Scientist: The target is a bacterial protein containing a DUF86 domain, and the binder is a nanobody.

Target sequence: MSESRIKIEKILQSIEDIEYILDTFNMKLTQAIEDKVVKPAIRMHLVKIAEQFAKLKEENAFKILENFSDQDLRGISAVRNYIAHDYDSVDDHIIEDTIRDDLPRIKHRAEELLKQQF

Starting nanobody: QVQLVESGGGLVQAGGSLTLSCVASGRSLSDYTMGWFRQAPGKEREFVAAISRITGTTNYADSVKGRFTISRDDAKNTVYLQMNSLKPEETAVYYCAASRYFGVYPGARGYAYWGQGTQVTVSS

Co-folded model of the target and the binder:
């Protein structure tokens, strides 16, 4: 099993962990990103996803990375930067948009990679 | 809709072995992470084992590690639980469960589809 495969599995797992958290607490995304207990957990998983993509970039895994759109990769990187600067939640739209729009596309691509390229 | 039917339960002596089967219909098994749970009288349903839909990664409850083996046969649309060195406290109704998650979650709430269960009785 290649190290790239492991990173893709970790990305998929973290996306599903966000979904699992939302189901477990029966929260809509707009509630969850502001909830005192759930918000840190969601943010931690977003950072974990971005870290795996960063590691793939550092390893020059371009054949793997080309399966993801530039828009989605920039989106996850932007969300990591937002969280890392310890901002007050003035613009949680970036968190919400990433989870609502970007993660489903990333999840689909990760699943296809695991079925086909590995 | 996936339907799950367990079989292979029965009476077995302590230290013995038993193989449970769970046949899926309506959908391909390959679309689901599959799990086994059990419920003894007066207790909550507990996780036993799970196997991931894409990679075949497994997770086992600590109490069964090394004695139980989960496996699947896509050609027969069936998941199995091989149970060795059975103990009397493992007497329970065993349930097959299916999840669309990739992850092998040990919690029942991660599983959307459930069989009716098969009784396993381990006698002293």
């Amino acid at each position: 099993m290649s190290e790239s495969r492991i990173k893709i599995e970790k990305i998929l797992q973290s996306i599903e962990d966000i979904e699992y958290i939302l189901d477990t607490f029966n929260m809509k995304l707009t509630q969850a990103i502001e909830d005192k207990v759930v918000k840190p957990a969601i943010r931690m998983h977003l950072v974990k996803i971005a870290e795996q993509f960063a590691k793939l970039k550092e390893e020059n895994a371009f054949k793997i990375l080309e399966n993801f759109s530039d828009q989605d990769l920039r989106g996850i990187s932007a969300v990591r930067n937002y969280i890392a600067h310890d901002y007050d939640s003035v613009d949680d739209h970036i968190i919400e948009d990433t989870i609502r729009d970007d993660l489903p596309r990333i999840k689909h691509r990760a699943e296809e990679l695991l079925k086909q390229q590995f | 809709q996936v339907q799950l039917v367990e079989s292979g339960g029965g009476l077995v002596q302590a230290g013995g072995s038993l193989t449970l089967s769970c046949v899926a219909s309506g959908r391909s098994l390959s679309d689901y992470t599959m799990g086994w749970f059990r419920q003894a009288p007066g207790k909550e349903r507990e996780f036993v084992a799970a196997i991931s839909r894409i990679t075949g990664t497994t997770n086992y409850a600590d109490s069964v590690k090394g004695r139980f083996t989960i496996s699947r046969d896509d050609a027969k649309n069936t998941v199995y639980l091989q149970m060795n060195s059975l103990k009397p406290e493992e007497t329970a109704v065993y349930y097959c469960a299916a999840s669309r998650y990739f992850g092998v979650y040990p919690g029942a709430r991660g599983y959307a589809y459930w069989g009716q269960g098969t009784q396993v009785t381990v006698s002293s």

What is the site like?

Colleague: It is helical and largely acidic. Numbering sequentially along each chain, the nanobody's CDR3 lies across target E9, L12, Q13, E16, D17, Y20, D23 and T24, while its CDR2 reaches toward E111 and L114. All structures and binding outcomes here are computational estimates, not measurements.

Scientist: Round one is F102→Y + A112→D, in CDR3. Binder F102 rests against target E9 and L12, with a backbone hydrogen bond to E16, while A112 has no stable contact. Would the pair help or hurt?

Colleague: Neither, really, by prediction, so the starting design remains the current lead. Y102 keeps those contacts, hydrogen-bonds to E9 and reaches L114, and binder I54 picks up target K115. D112 makes no lasting contact. The additions bring no clear net gain.

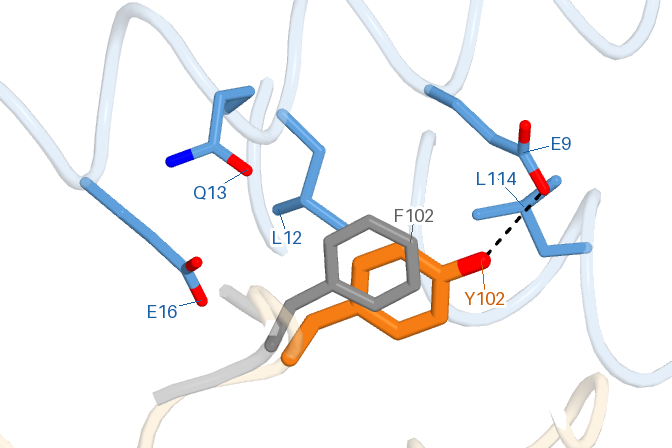
F102→Y beside target E9, L12, Q13, E16 and L114, with the old side chain gray, the new one orange and target residues blue. Only one of the repeated predictions is pictured each time, with dashes for its possible hydrogen bonds; the description keeps to bonds found in a majority of the models.

Scientist: What is the expected effect of I54→V + F102→W? I54, in CDR2, lies against target E111 and L114, and F102 against E9 and L12.

Colleague: They are expected to diminish binding. The variant cannot be placed reliably on the target. One side chain shrinks while the other grows, and either could disturb the fit.

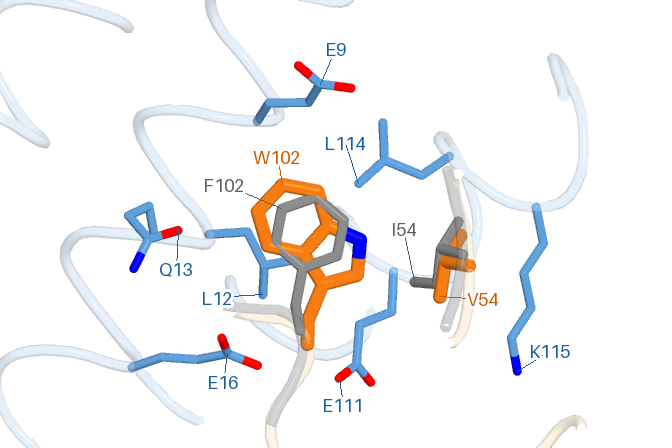
I54→V + F102→W near target E9, L12, E16, E111, L114 and K115.

Scientist: Is G103→S + A112→D neutral? Binder G103 hydrogen-bonds to target E16 through its backbone, and A112 has no regular partner.

Colleague: No, it's predicted to be beneficial, and it becomes the current lead. S103 keeps the backbone bond and adds a side-chain bond to E16, though binder Y105 loses its bond to target Q13. A small hydroxyl suits a nearby carboxylate, making serine the plausible contributor. D112 still has no stable contact, but the two effects aren't separated.

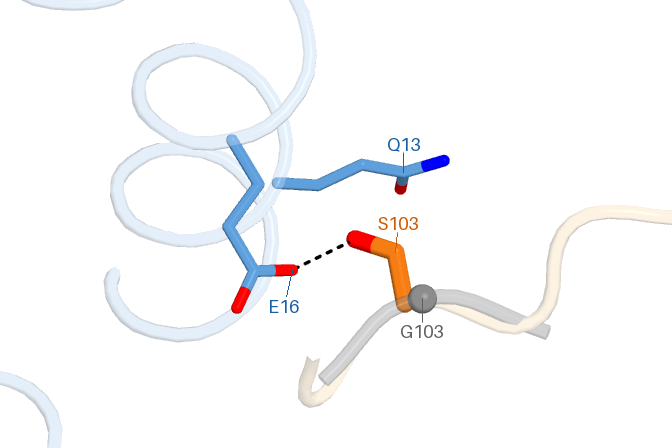
G103→S beside target Q13 and E16.

Scientist: Would R53→I + I54→D help or hurt? In the current lead, these CDR2 residues form a salt bridge with target E111 and pack against L114 and K115, respectively.

Colleague: Hurt, badly, in the prediction. No dependable binding arrangement emerges. Removing a positive charge and adding a negative one probably suits this acidic surface poorly, and hydrophobic packing is sacrificed too.

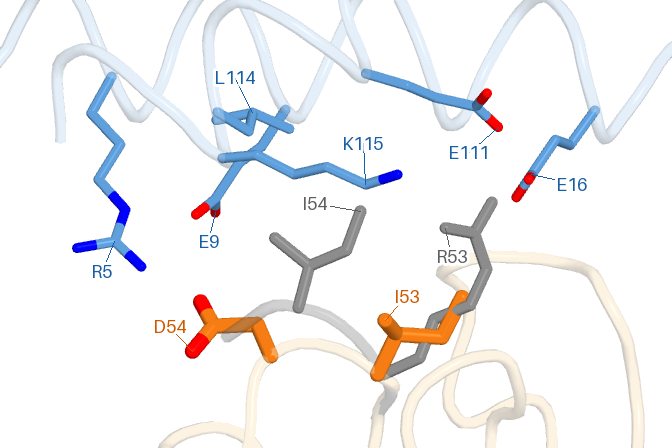
R53→I + I54→D laid onto the earlier design's pose, near target R5, E9, E16, E111, L114 and K115.

Scientist: What should I expect from T57→S? This CDR2 threonine has no consistent contact with the target.

Colleague: Much weaker predicted binding, with no trustworthy placement. The contacts don't explain it. Threonine's methyl group might support the loop's shape, but that is a guess.

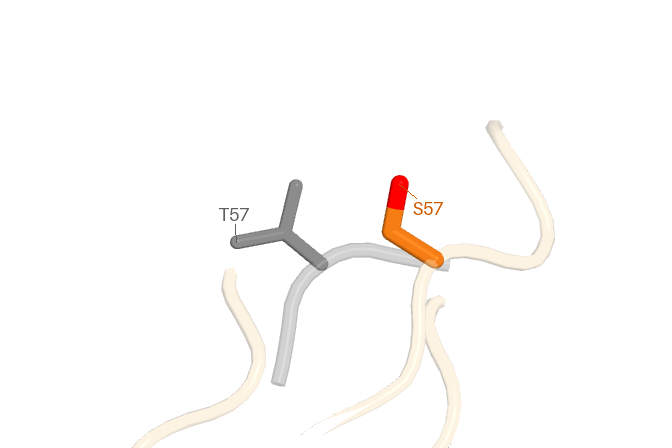
T57→S, with no target residue close enough to be drawn.

Scientist: Is S103→N neutral? The serine holds target E16 through both backbone and side chain.

Colleague: No, it's modelled as detrimental. N103 bonds to target Q13 instead. Binder Y105 loses its packing on Y20 and its bonds to the backbone of E16 and D17. Binder R53 gains a salt bridge with E16 but approaches the like-charged target K107. The longer side chain seems to shift the loop.

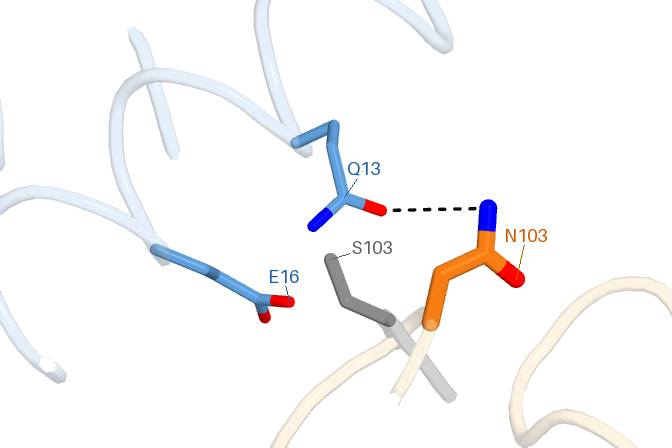
S103→N beside target Q13 and E16.

Scientist: Would F102→W alone help or hurt? The phenylalanine sits against target E9 and L12, its backbone bonded to E16.

Colleague: It's predicted to hurt severely, leaving the nanobody's position uncertain. Tryptophan's fused rings are probably too wide for a space that accommodates phenylalanine or tyrosine.

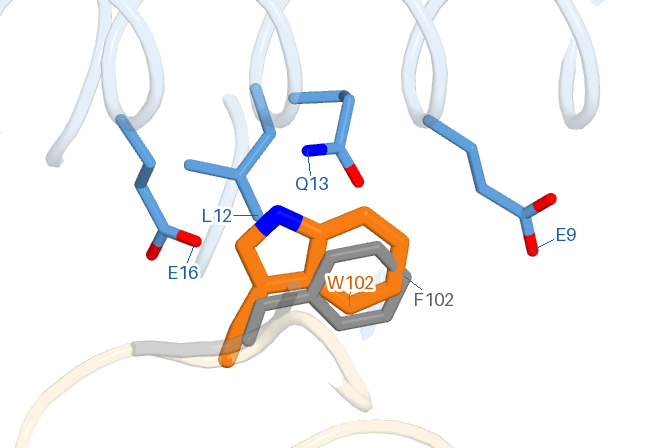
F102→W beside target E9, L12, Q13 and E16.

Scientist: What is the expected effect of S103→H, again replacing the serine bonded to target E16?

Colleague: It is expected to diminish binding. H103 packs against and bonds to Q13, giving up E16. Binder Y105 loses its bonds to D17 and the E16 backbone, and R53 again pairs with E16 while nearing K107. The resemblance to asparagine suggests that larger side chains here displace their neighbors.

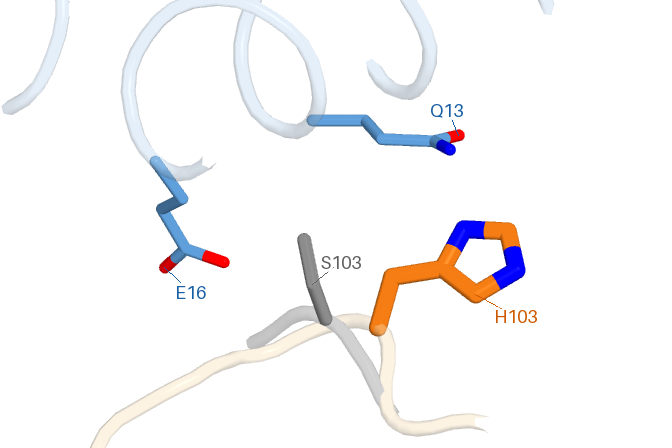
S103→H beside target Q13 and E16.

Scientist: Is I54→V neutral by itself? The isoleucine leans on target L114 and K115.

Colleague: No, it's computed to be strongly detrimental, with no convincing bound arrangement. Valine is just one carbon shorter, so this contact may depend on isoleucine's full reach.

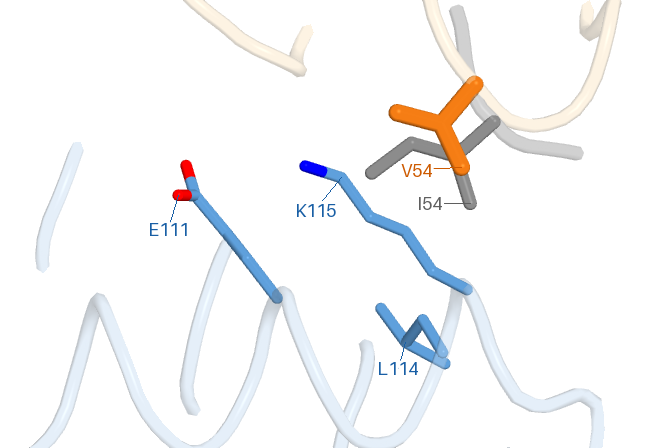
I54→V beside target E111, L114 and K115.

Scientist: Would G110→A help or hurt? This CDR3 glycine only grazes target Y20.

Colleague: Help, greatly, according to the prediction, and it joins the current lead. A110 still just brushes Y20, while binder F102 now reaches target L114. That hardly explains so large a gain. Alanine is less flexible than glycine and may steady the loop in a suitable shape.

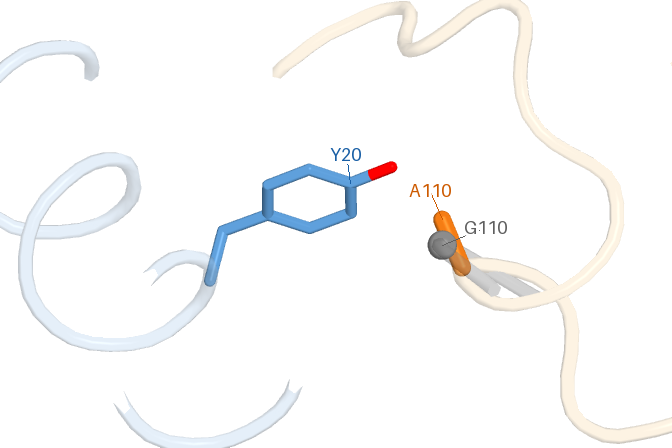
G110→A beside target Y20.

Scientist: What is expected from R53→L + F102→Y? Binder R53 pairs with target E111, and F102 now contacts E9, L12, L114 and, through its backbone, E16.

Colleague: A steep drop in predicted binding, and no reliable placement. Leucine cannot form the salt bridge, and tyrosine was tolerated in round one, so I suspect the lost arginine, though it isn't changed alone.

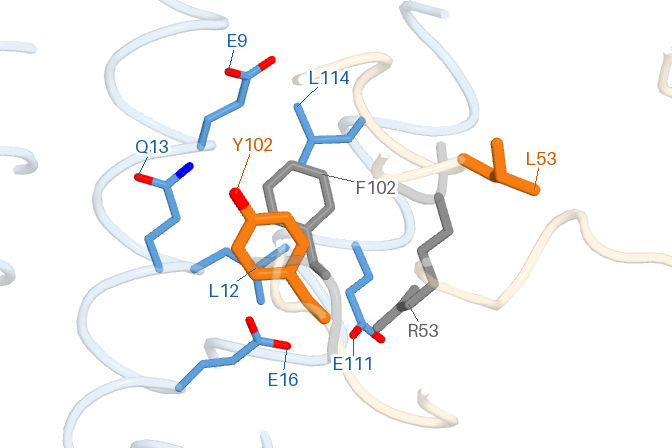
R53→L + F102→Y laid onto the earlier design's pose, near target E9, L12, E16, E111 and L114.

Scientist: Is Y101→K neutral? This CDR3 tyrosine lies against target E16 and Y20.

Colleague: No, it's predicted to be very detrimental. K101 still touches E16 and forms a salt bridge with E19, but loses Y20. Even on an acidic surface, an added charge pair apparently cannot replace that aromatic packing.

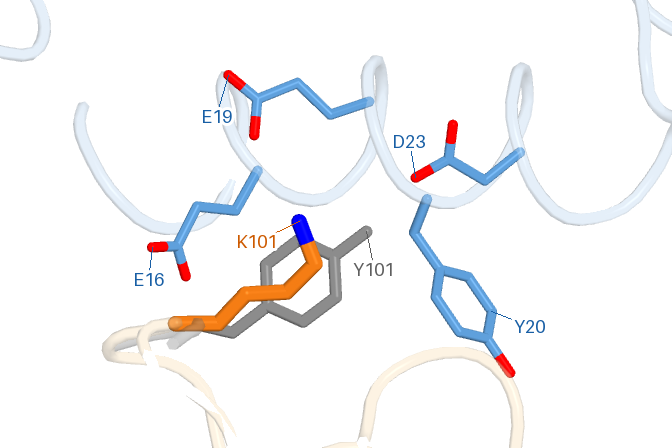
Y101→K beside target E16, E19, Y20 and D23.

Scientist: With A110 in place, would I54→V help or hurt? The isoleucine still contacts target L114 and K115.

Colleague: Hurt, heavily, in the model. V54 keeps L114 but loses K115, and binder R53 comes close to that lysine's positive charge. New contacts from binder T55 to target E9 and from S103 to Q13 don't compensate. Again, isoleucine's extra length seems to matter.

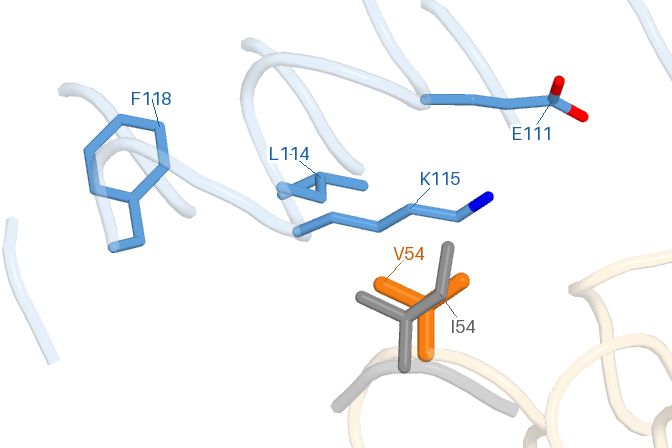
I54→V beside target E111, L114, K115 and F118.

Scientist: What is the expected effect of R53→Q + S103→P? The old residues supply the salt bridge to target E111 and the hydrogen bonds to E16.

Colleague: They are expected to diminish binding sharply, and no credible complex is predicted. Glutamine has no charge, while proline has neither a backbone NH nor a hydroxyl to donate. Either loss could be responsible.

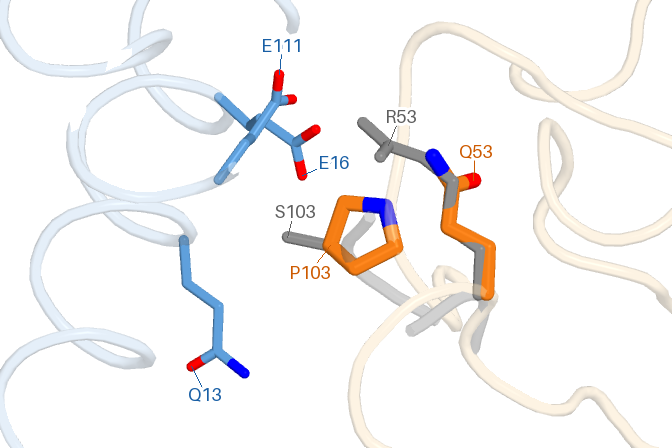
R53→Q + S103→P laid onto the earlier design's pose, near target Q13, E16 and E111.

Scientist: Is R109→S neutral? This CDR3 arginine stretches along target Y20 and T24.

Colleague: No, it's modelled as highly detrimental, with the bound position left in doubt. Serine is probably too short to cover those residues, and it removes a positive charge near target D23.

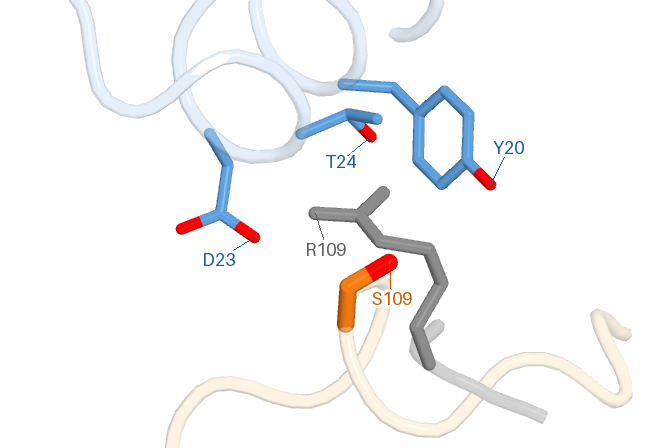
R109→S beside target Y20, D23 and T24.

Scientist: Would R109→Y help or hurt at that same contact with Y20 and T24?

Colleague: It's predicted to hurt greatly, again without a dependable placement. Bulk alone is apparently not enough. Arginine's charge, flexible reach or hydrogen bonding may be what both replacements lack.

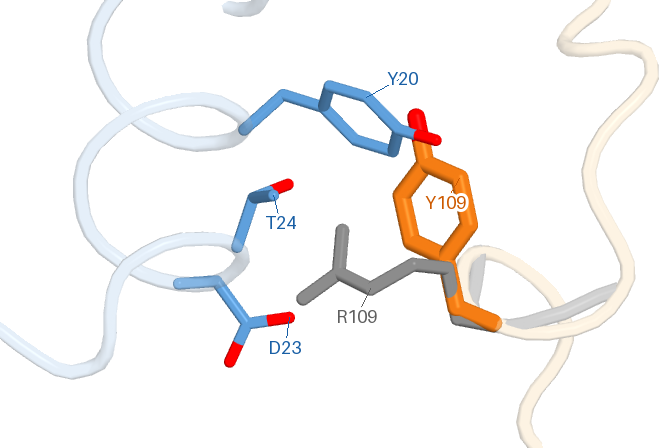
R109→Y laid onto the earlier design's pose, near target Y20, D23 and T24.

Scientist: What is expected from F102→Y alone? The phenylalanine packs against target E9, L12 and L114, with its backbone bond to E16.

Colleague: It is expected to enhance binding, and it enters the current lead. Y102 keeps all of that and adds a hydrogen bond to E9, so its hydroxyl seems well matched to this spot's acidic edge. The same contacts gave no clear gain in round one, which suggests that the benefit depends on S103, A110 or both.

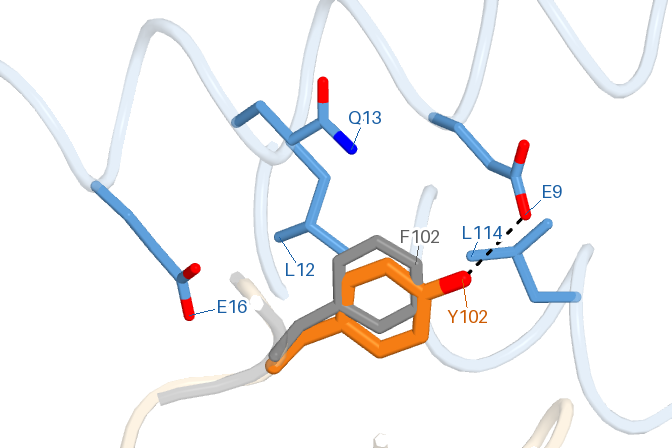
F102→Y beside target E9, L12, Q13, E16 and L114.

Scientist: Is T55→W + R109→M neutral? In the current lead, T55 in CDR2 touches target R5, while R109 rests on T24 and hydrogen-bonds to the backbone of D23.

Colleague: No, it's predicted to be severely detrimental, and the variant has no well-defined placement. Methionine cannot donate arginine's hydrogen bond, and tryptophan may crowd R5. The blame can't be divided, though the result fits the earlier losses at position 109.

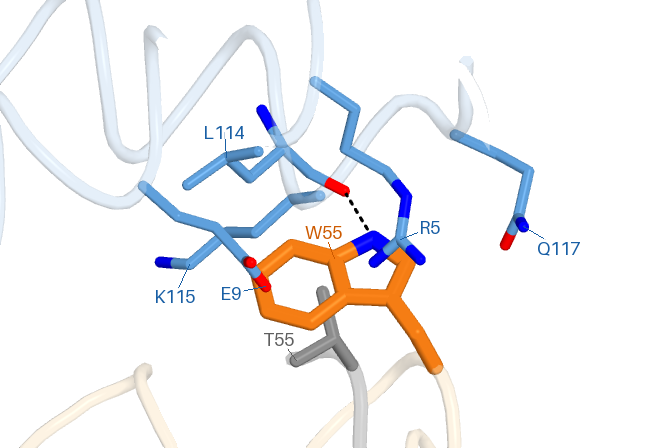
T55→W beside target R5, E9, L114, K115 and Q117.

Scientist: Which design comes out best overall?

Colleague: The one carrying F102→Y + G103→S + G110→A + A112→D. Its predicted binding is far better than the starting design's, and its interface is modelled with confidence.

Final nanobody: QVQLVESGGGLVQAGGSLTLSCVASGRSLSDYTMGWFRQAPGKEREFVAAISRITGTTNYADSVKGRFTISRDDAKNTVYLQMNSLKPEETAVYYCAASRYYSVYPGARAYDYWGQGTQVTVSS

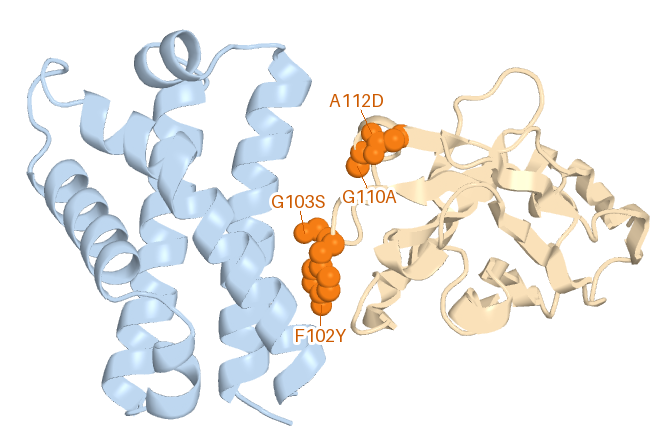
The whole final complex, with the target pale blue, the binder pale orange and side chains that differ from the start as orange spheres.

Scientist: So what does this target want from a binder?

Colleague: The predictions favor a CDR3 that combines aromatic packing with hydrogen bonds to acidic residues. Binder Y101 and Y105 cover target E16 and Y20, with Y105 also bonding to D17. Y102 lies against L12 and L114 and bonds to E9. Position 103 suits a small hydroxyl directed at E16, position 109 an arginine reaching D23 and T24, and position 110 an alanine, which rests on Y20 in the final model. D112 is carried along with no demonstrated role.

In CDR2, they favor R53 paired with target E111, a full-length isoleucine at 54 against L114 and K115, and keeping T57 despite its lack of contact. They argue against tryptophan at 102, larger side chains at 103, shortening I54, trading the Y101 ring for a charge, and replacing R109. Every variant lacking R53 is also predicted to fare much worse, though always with another edit alongside.